Client: My target is a YbaB/EbfC family nucleoid-associated protein from Gordonia: MTESFDPQQLQHRLLAMQEEIMAAELSGSSPGGEVAVTGDGVGRVSAVRIDPALDRDDLGRLQDLIVAALDDLADRREALAAAKTSALSGGFAAPTFDFGDDAAVPRTSDGLIDLG

My starting design is a 77-residue minibinder: SLREVIRVIEEALRTYDNAEDMLEFLIERFERIGSEEARVLVDVLRYSREEGFSYYGTTPMLRVVKRIFEAELARNN

Modelled complex:
Amino acid sequence: MTESFDPQQLQHRLLAMQEEIMAAELSGSSPGGEVAVTGDGVGRVSAVRIDPALDRDDLGRLQDLIVAALDDLADRREALAAAKTSALSGGFAAPTFDFGDDAAVPRTSDGLIDLG
Amino acid sequence: SLREVIRVIEEALRTYDNAEDMLEFLIERFERIGSEEARVLVDVLRYSREEGFSYYGTTPMLRVVKRIFEAELARNN
């Protein structure tokens, strides 16, 4: 009697997806690589690296580079979540026939991925 | 019912801008519904809260769950 919809199978797949997200190691960086930050898929940061050759004449620039690296890490977390949710959809009855990935999925104003 | 679970997810996504409040709302409402589909989601959402999943880590999951339930609802109509 497990033909079209099995809530327990959905629960198992959601929990497995969450564990994959938690186990992920992601890195975000400033555009020039001056600052890099490492974290997991849920939002924890575990390491920061700052190029020792960085000119310290302007602390504001360093602050901007840190924000840029954190923004890049946040973008990678969102891309990870999108990839895992796409894989989850592919396991159920309604995936598209010719399933292709979007390389650049724009965000809406409320932070949601705009698929349409 | 699937319809009621879908409605609760839609309300949560529209109403909250942070994971903690959104997850608390969802858990409370799904416990009140009490159906099998709601109960299995409660366990998942409690795990999300305990592990500290961010808003942006949680909302894609909720949107996929909503789409899955919508597809199942449509298949039965």

Where do they meet?

Consultant: On a largely helical, nonpolar surface. Binder helix 3 runs along the target's P7, Q11, L14, L15, Q18 and M22, and the binder loop that follows reaches target I21 and V42. Binder helix 4 covers target F5, L10, M17, E78, T85, L88 and F92. All structures and outcomes here are computed, and none is measured.

Client: Explain what F53Y/F69Y does to binding.

Consultant: It is predicted to impair binding. Both swaps add a hydroxyl to an aromatic ring. In the loop, Y53 hydrogen-bonds to the backbone of target Q18 but loses I21, while Y69 keeps target F5 and L10. The binder shifts, gaining a contact with target L88 but losing E78 and T85. A hydroxyl may suit these greasy surroundings poorly, though either swap could be responsible.

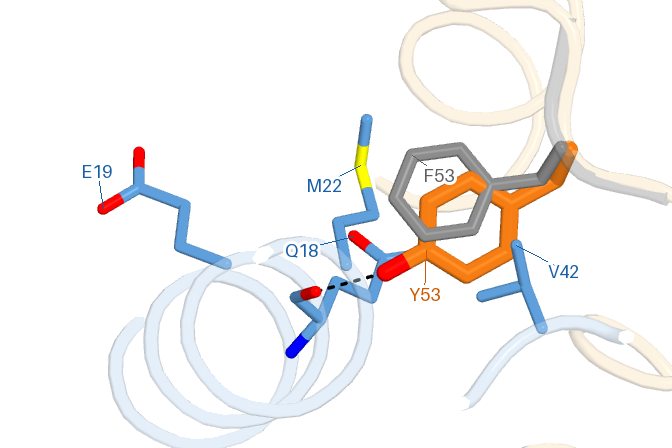
F53Y near target Q18, M22 and V42, with the old binder overlaid on the new pose; the old side chain is gray, the new one orange and the target blue. In every panel, a dashed line is a polar contact in that particular model; the text counts only contacts that most of the models share.

Client: Is binding stronger or weaker with V44T/R67L?

Consultant: Weaker, in the prediction. Binder V44 sits against target Q11, L14 and L15, whereas R67 only grazes target S89. The variant has no reliable placement, so its contacts are unknown. Threonine's hydroxyl beside two leucines is a plausible cost, but the swaps aren't separated.

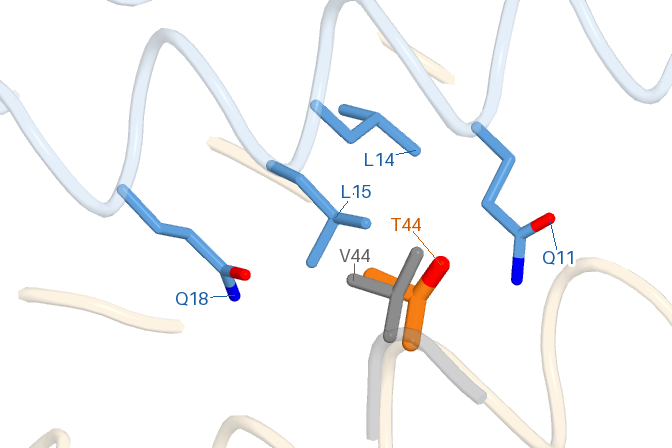
V44T beside target Q11, L14, L15 and Q18.

Client: What happens to binding with E36L/P60T?

Consultant: It likely goes down. In the starting design, E36 rests on target P7 and P60 on target T85. The modelled complex becomes too uncertain to explain the loss.

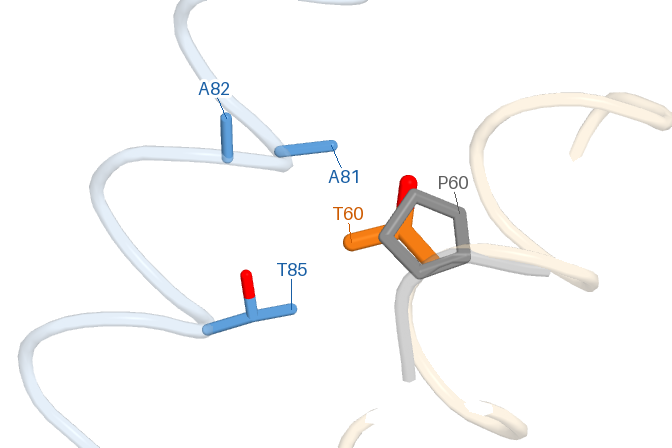
P60T near target A81, A82 and T85, with the variant overlaid on the earlier pose.

Client: Does Y56K/E72L reduce the binder's hold?

Consultant: No, the predicted hold is about the same. In helix 4, K56 keeps the tyrosine's contact with target E78 and adds a salt bridge, while L72 touches target F5 as the glutamate does. Exposed charge pairs often yield little because water competes for them. The starting design remains the current lead.

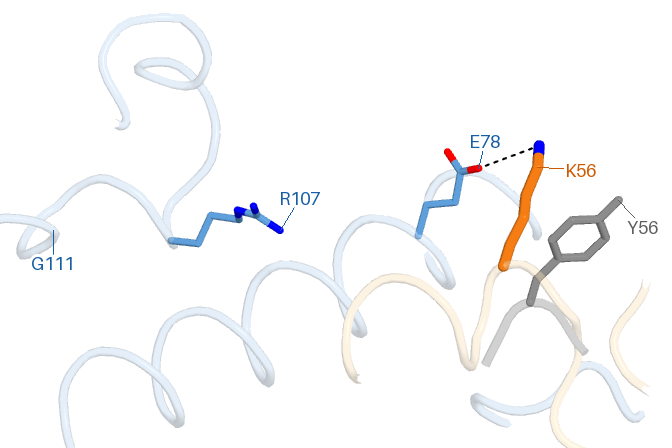
Y56K with target E78, R107 and G111.

Client: Does V44M/I68A make the binder less effective?

Consultant: Yes, predicted binding is far weaker, with no dependable pose. Methionine puts a longer chain where V44 meets target L14 and L15, and alanine removes most of the side chain that I68 lays against target F5 and F92. Crowding at one spot and a hollow at the other could both contribute.

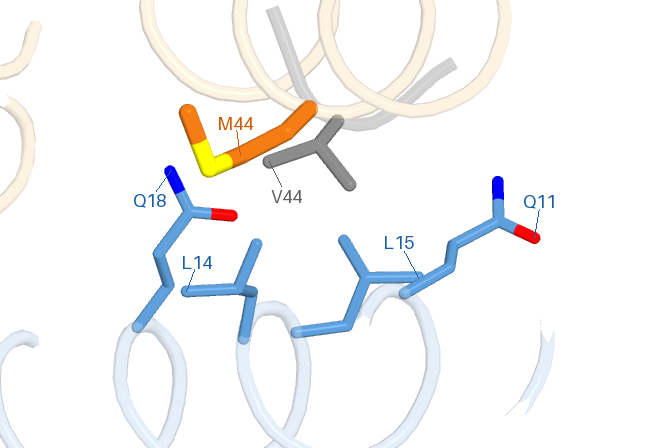
V44M beside target Q11, L14, L15 and Q18.

Client: Tell me whether V44P/S48L affects binding.

Consultant: It doesn't appear to in the model. P44 keeps valine's contacts and gains a backbone hydrogen bond to target Q18, while L48 replaces serine's hydrogen bond to Q18 with packing. Binder Y47 picks up target E19, but D43 loses its bond to target Q11 and P60 leaves target T85. Gains and losses may cancel.

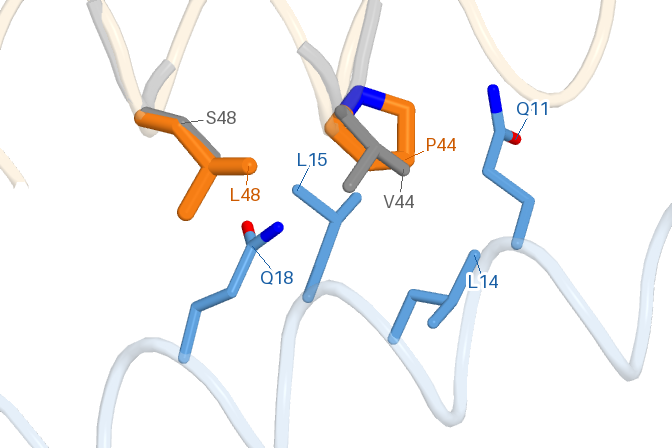
V44P and S48L with target Q11, L14, L15 and Q18.

Client: What does I68Y/E72N do to binding?

Consultant: It leaves predicted binding about unchanged. The larger Y68 keeps target F5 and F92 and also reaches L10, while N72 stays on F5. There seems to be room for a ring here, without a clear reward.

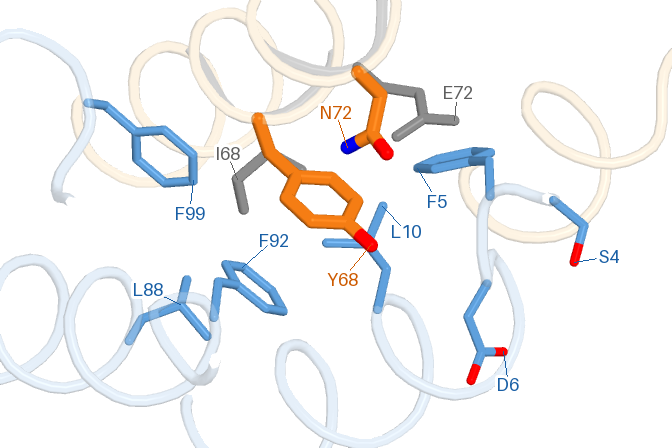
I68Y and E72N near target F5, L10 and F92.

Client: Stronger or weaker with V40A/D43P?

Consultant: Stronger, as modelled, and this becomes the current lead. A40 keeps target P7 and the backbone hydrogen bond to Q11, but no longer packs against Q11. P43 gives up aspartate's bond to Q11 and only brushes the target. Meanwhile, binder V44 gains a backbone hydrogen bond to target Q18. Perhaps helix 3 settles more comfortably, though neither swap can take the credit alone.

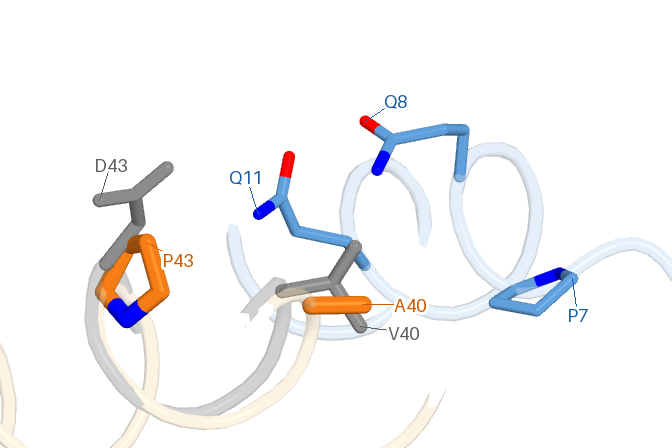
V40A and D43P near target P7, Q8 and Q11.

Client: What happens to binding with R67K?

Consultant: It likely stays put. Both side chains are long and positive, and neither makes a lasting contact with the target in this design.

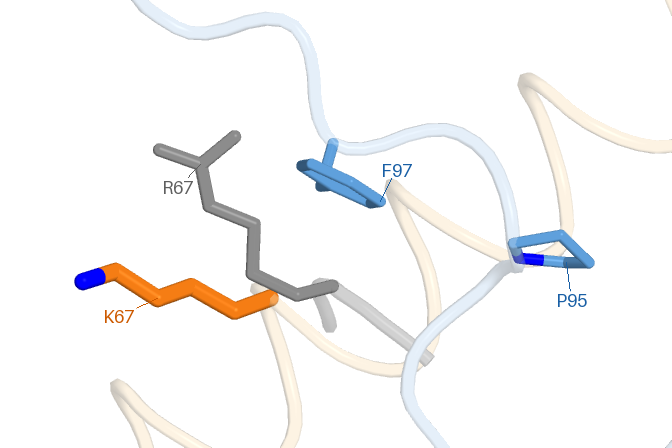
R67K with target P95 and F97.

Client: Does P60L loosen the hold?

Consultant: No, the predicted hold becomes firmer. Proline touches only target T85, whereas leucine also covers A81 and A82. Those small alanines leave a shallow nonpolar patch that a longer side chain can plausibly fill, and leucine also suits a helix. This swap joins the current lead.

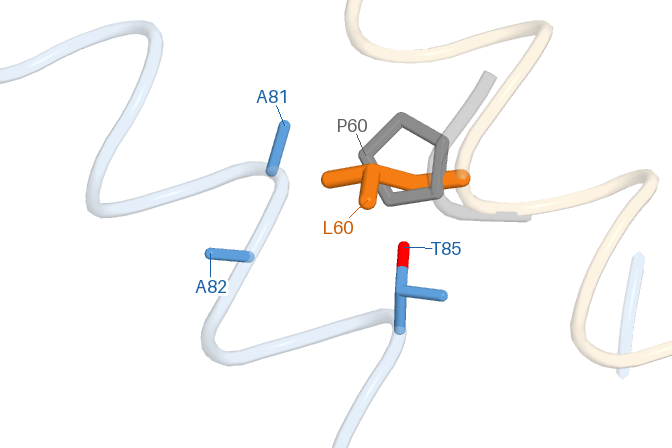
P60L against target A81, A82 and T85.

Client: Does E51Y/V64L render the binder less effective?

Consultant: No, it is predicted to bind more effectively, so both swaps are kept. Y51 stays on target M22 but forfeits glutamate's salt bridge with target R44. L64 meets the same target T85, L88 and S89 as valine, and binder Y47 gains a contact with target L15. Larger side chains may cover these surfaces more fully, but their separate shares are unknown.

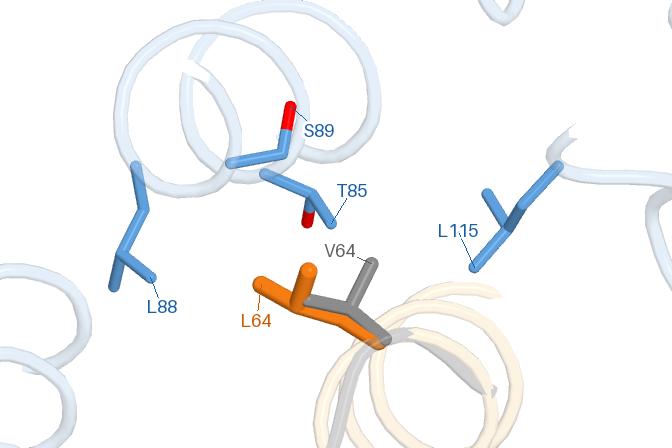
V64L near target T85, L88 and S89, with the old binder overlaid on the new pose.

Client: Tell me whether Y47F/L62M changes binding.

Consultant: It doesn't seem to, by prediction. F47 lies on target L15, Q18 and M22 just as tyrosine does, and binder position 62 has no consistent target contact with either residue. Binder V65 loses target L14 at no evident cost.

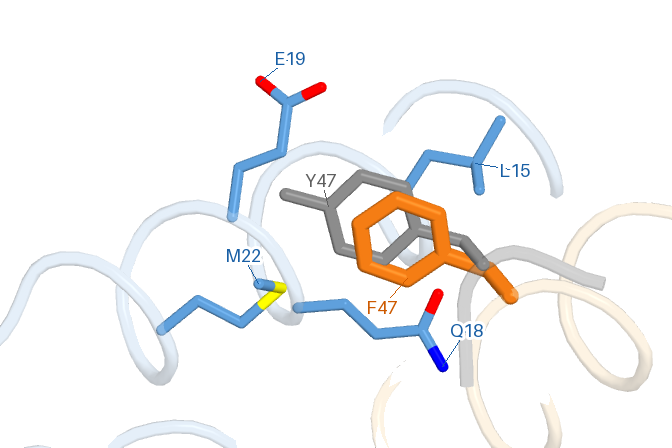
Y47F with target L15, Q18, E19 and M22.

Client: Explain what Y47F/Y56F does.

Consultant: Computed binding is essentially unchanged. Each ring loses its hydroxyl and keeps its partners: target L15, Q18 and M22 for F47, and target E78 and A81 for F56. The rings appear to do the packing.

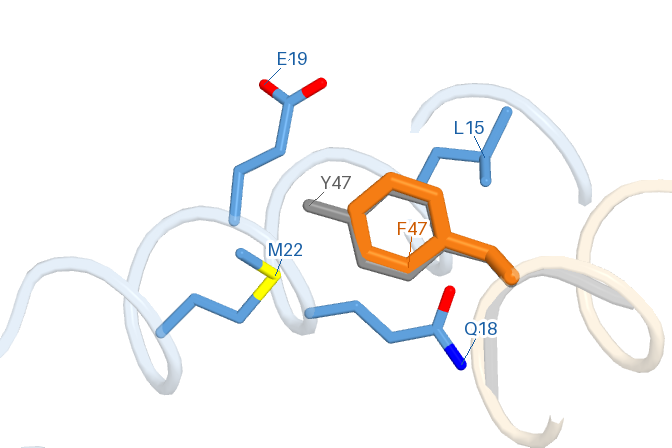
Y47F beside target L15, Q18, E19 and M22.

Client: Is Y56F alone stronger or weaker?

Consultant: Neither; the predictions are about equal. Phenylalanine still rests on target E78 and A81, so this hydroxyl looks dispensable. The current lead keeps Y56.

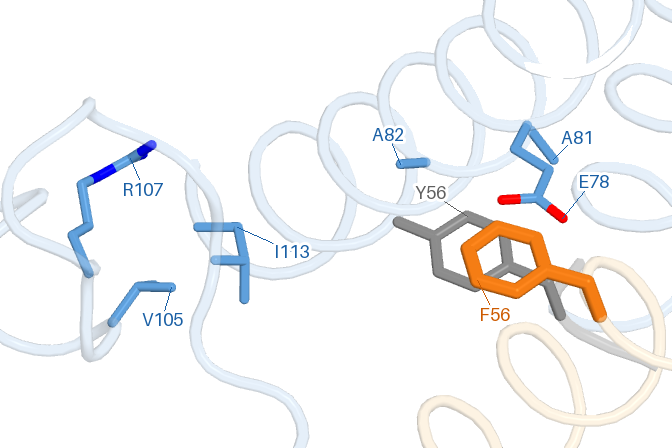
Y56F near target E78, A81 and A82.

Client: What happens to binding with A40V/L60D?

Consultant: It likely drops. V40 restores packing against target Q11, but D60 loses target A81 and A82 and scarcely reaches T85. A short, charged side chain is a poor match for that patch, which fits the earlier gain from leucine. Still, undoing V40A may also contribute.

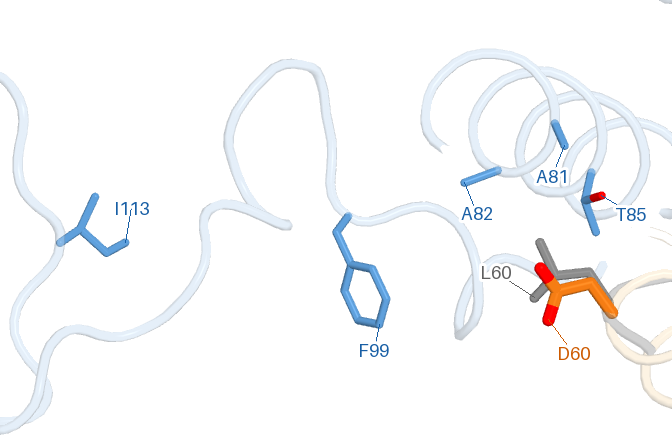
L60D near target A81, A82 and T85.

Client: Does V44M/F53Y reduce the hold?

Consultant: Yes, the predicted hold is greatly reduced, and no trustworthy pose emerges. In the current lead, V44 nestles against target L14 and L15, and F53 among target Q18, I21, M22 and V42. Each swap also appears in an earlier weaker variant, suggesting little room at these spots, but neither is tested alone.

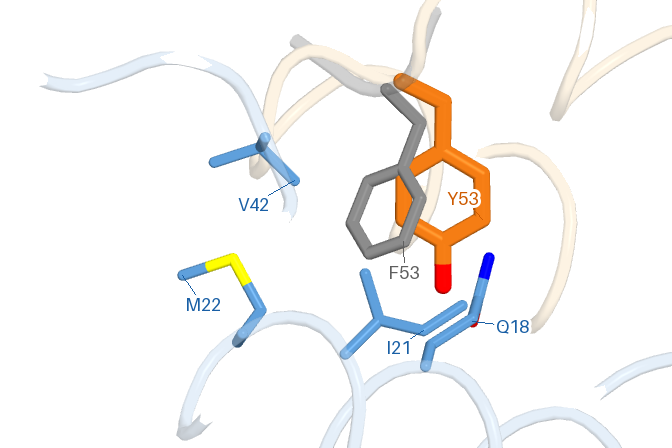
F53Y near target Q18, I21, M22 and V42, with the variant overlaid on the earlier pose.

Client: Is the binder less effective with V44P/Y56F?

Consultant: No, it is expected to be about equally effective. P44 preserves valine's packing and backbone bond to target Q18, while F56 keeps target E78 but loses A81. Binder P43 and Y47 gain target Q11 and E19 respectively, and F69 loses target L10. Proline, like valine, is compact and nonpolar, which may be why it is tolerated again.

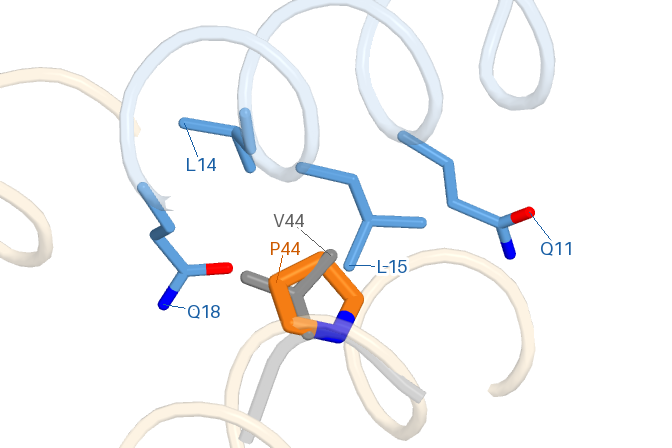
V44P beside target Q11, L14, L15 and Q18.

Client: Tell me whether G57E/R67K affects binding.

Consultant: It doesn't appear to in the prediction. Glycine hardly touches target A81, whereas E57 forms a salt bridge with target R77. Binder position 67 trades target L115 for F97, and Y47 gains target E19. Once more, a variant with an added salt bridge shows no clear advantage.

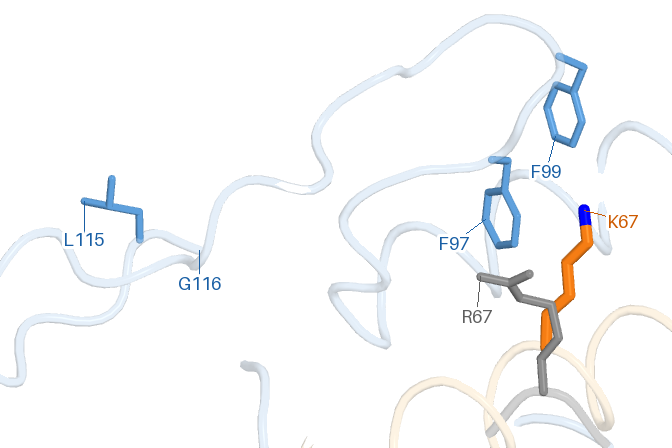
R67K near target F97, F99 and L115.

Client: What does Y47F do by itself?

Consultant: It leaves modelled binding about where it is. The ring still spans target L15, Q18 and M22, consistent with the hydroxyl adding little.

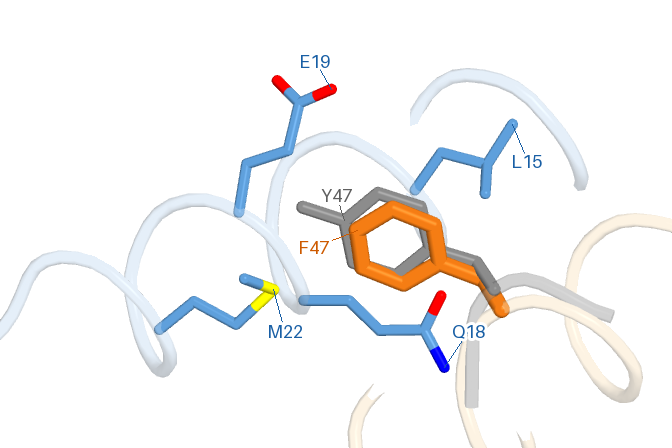
Y47F against target L15, Q18, E19 and M22.

Client: Which design is best overall?

Consultant: The one carrying V40A/D43P/E51Y/P60L/V64L. It is predicted to bind far better than the start, with a confidently modelled interface. Its sequence is: SLREVIRVIEEALRTYDNAEDMLEFLIERFERIGSEEARALVPVLRYSREYGFSYYGTTLMLRLVKRIFEAELARNN

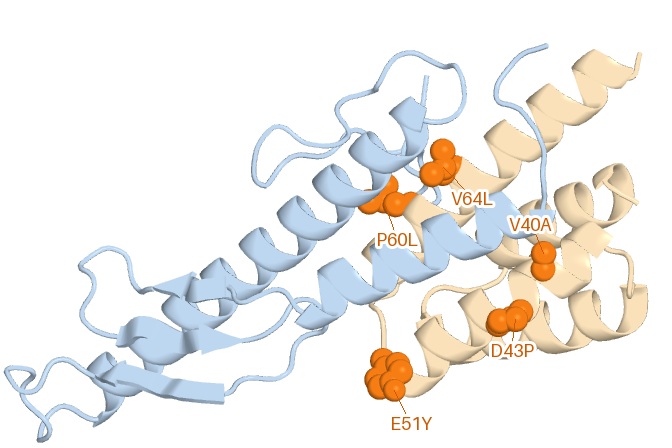
The whole final complex, with the target pale blue, the binder pale orange and side chains that differ from the start as orange spheres.

Client: What does this target want from a binder?

Consultant: The predictions favor well-fitted nonpolar packing from both helices. On binder helix 3, that means a compact residue at 44, valine or proline, against target L14 and L15, and either aromatic ring tried at 47. Alanine at 40 with proline at 43 is favored as a pair. In the loop, keep F53 against target I21, M22 and V42.

On helix 4, the clearest preference is leucine at 60, over target A81, A82 and T85. Leucine at 64, against target L88, is favored together with tyrosine at 51, against target M22. Keep substantial hydrophobic side chains at 68 and 69 for target F5, L10 and F92. Binder positions 56 and 72 look tolerant, as does lysine for arginine at 67.

The predictions argue against methionine or threonine at 44, tyrosine at 53, aspartate or threonine at 60 and alanine at 68, though each comes with a second swap that may share the blame. Extra salt bridges bring no clear predicted gain, so cover the target's nonpolar patches first.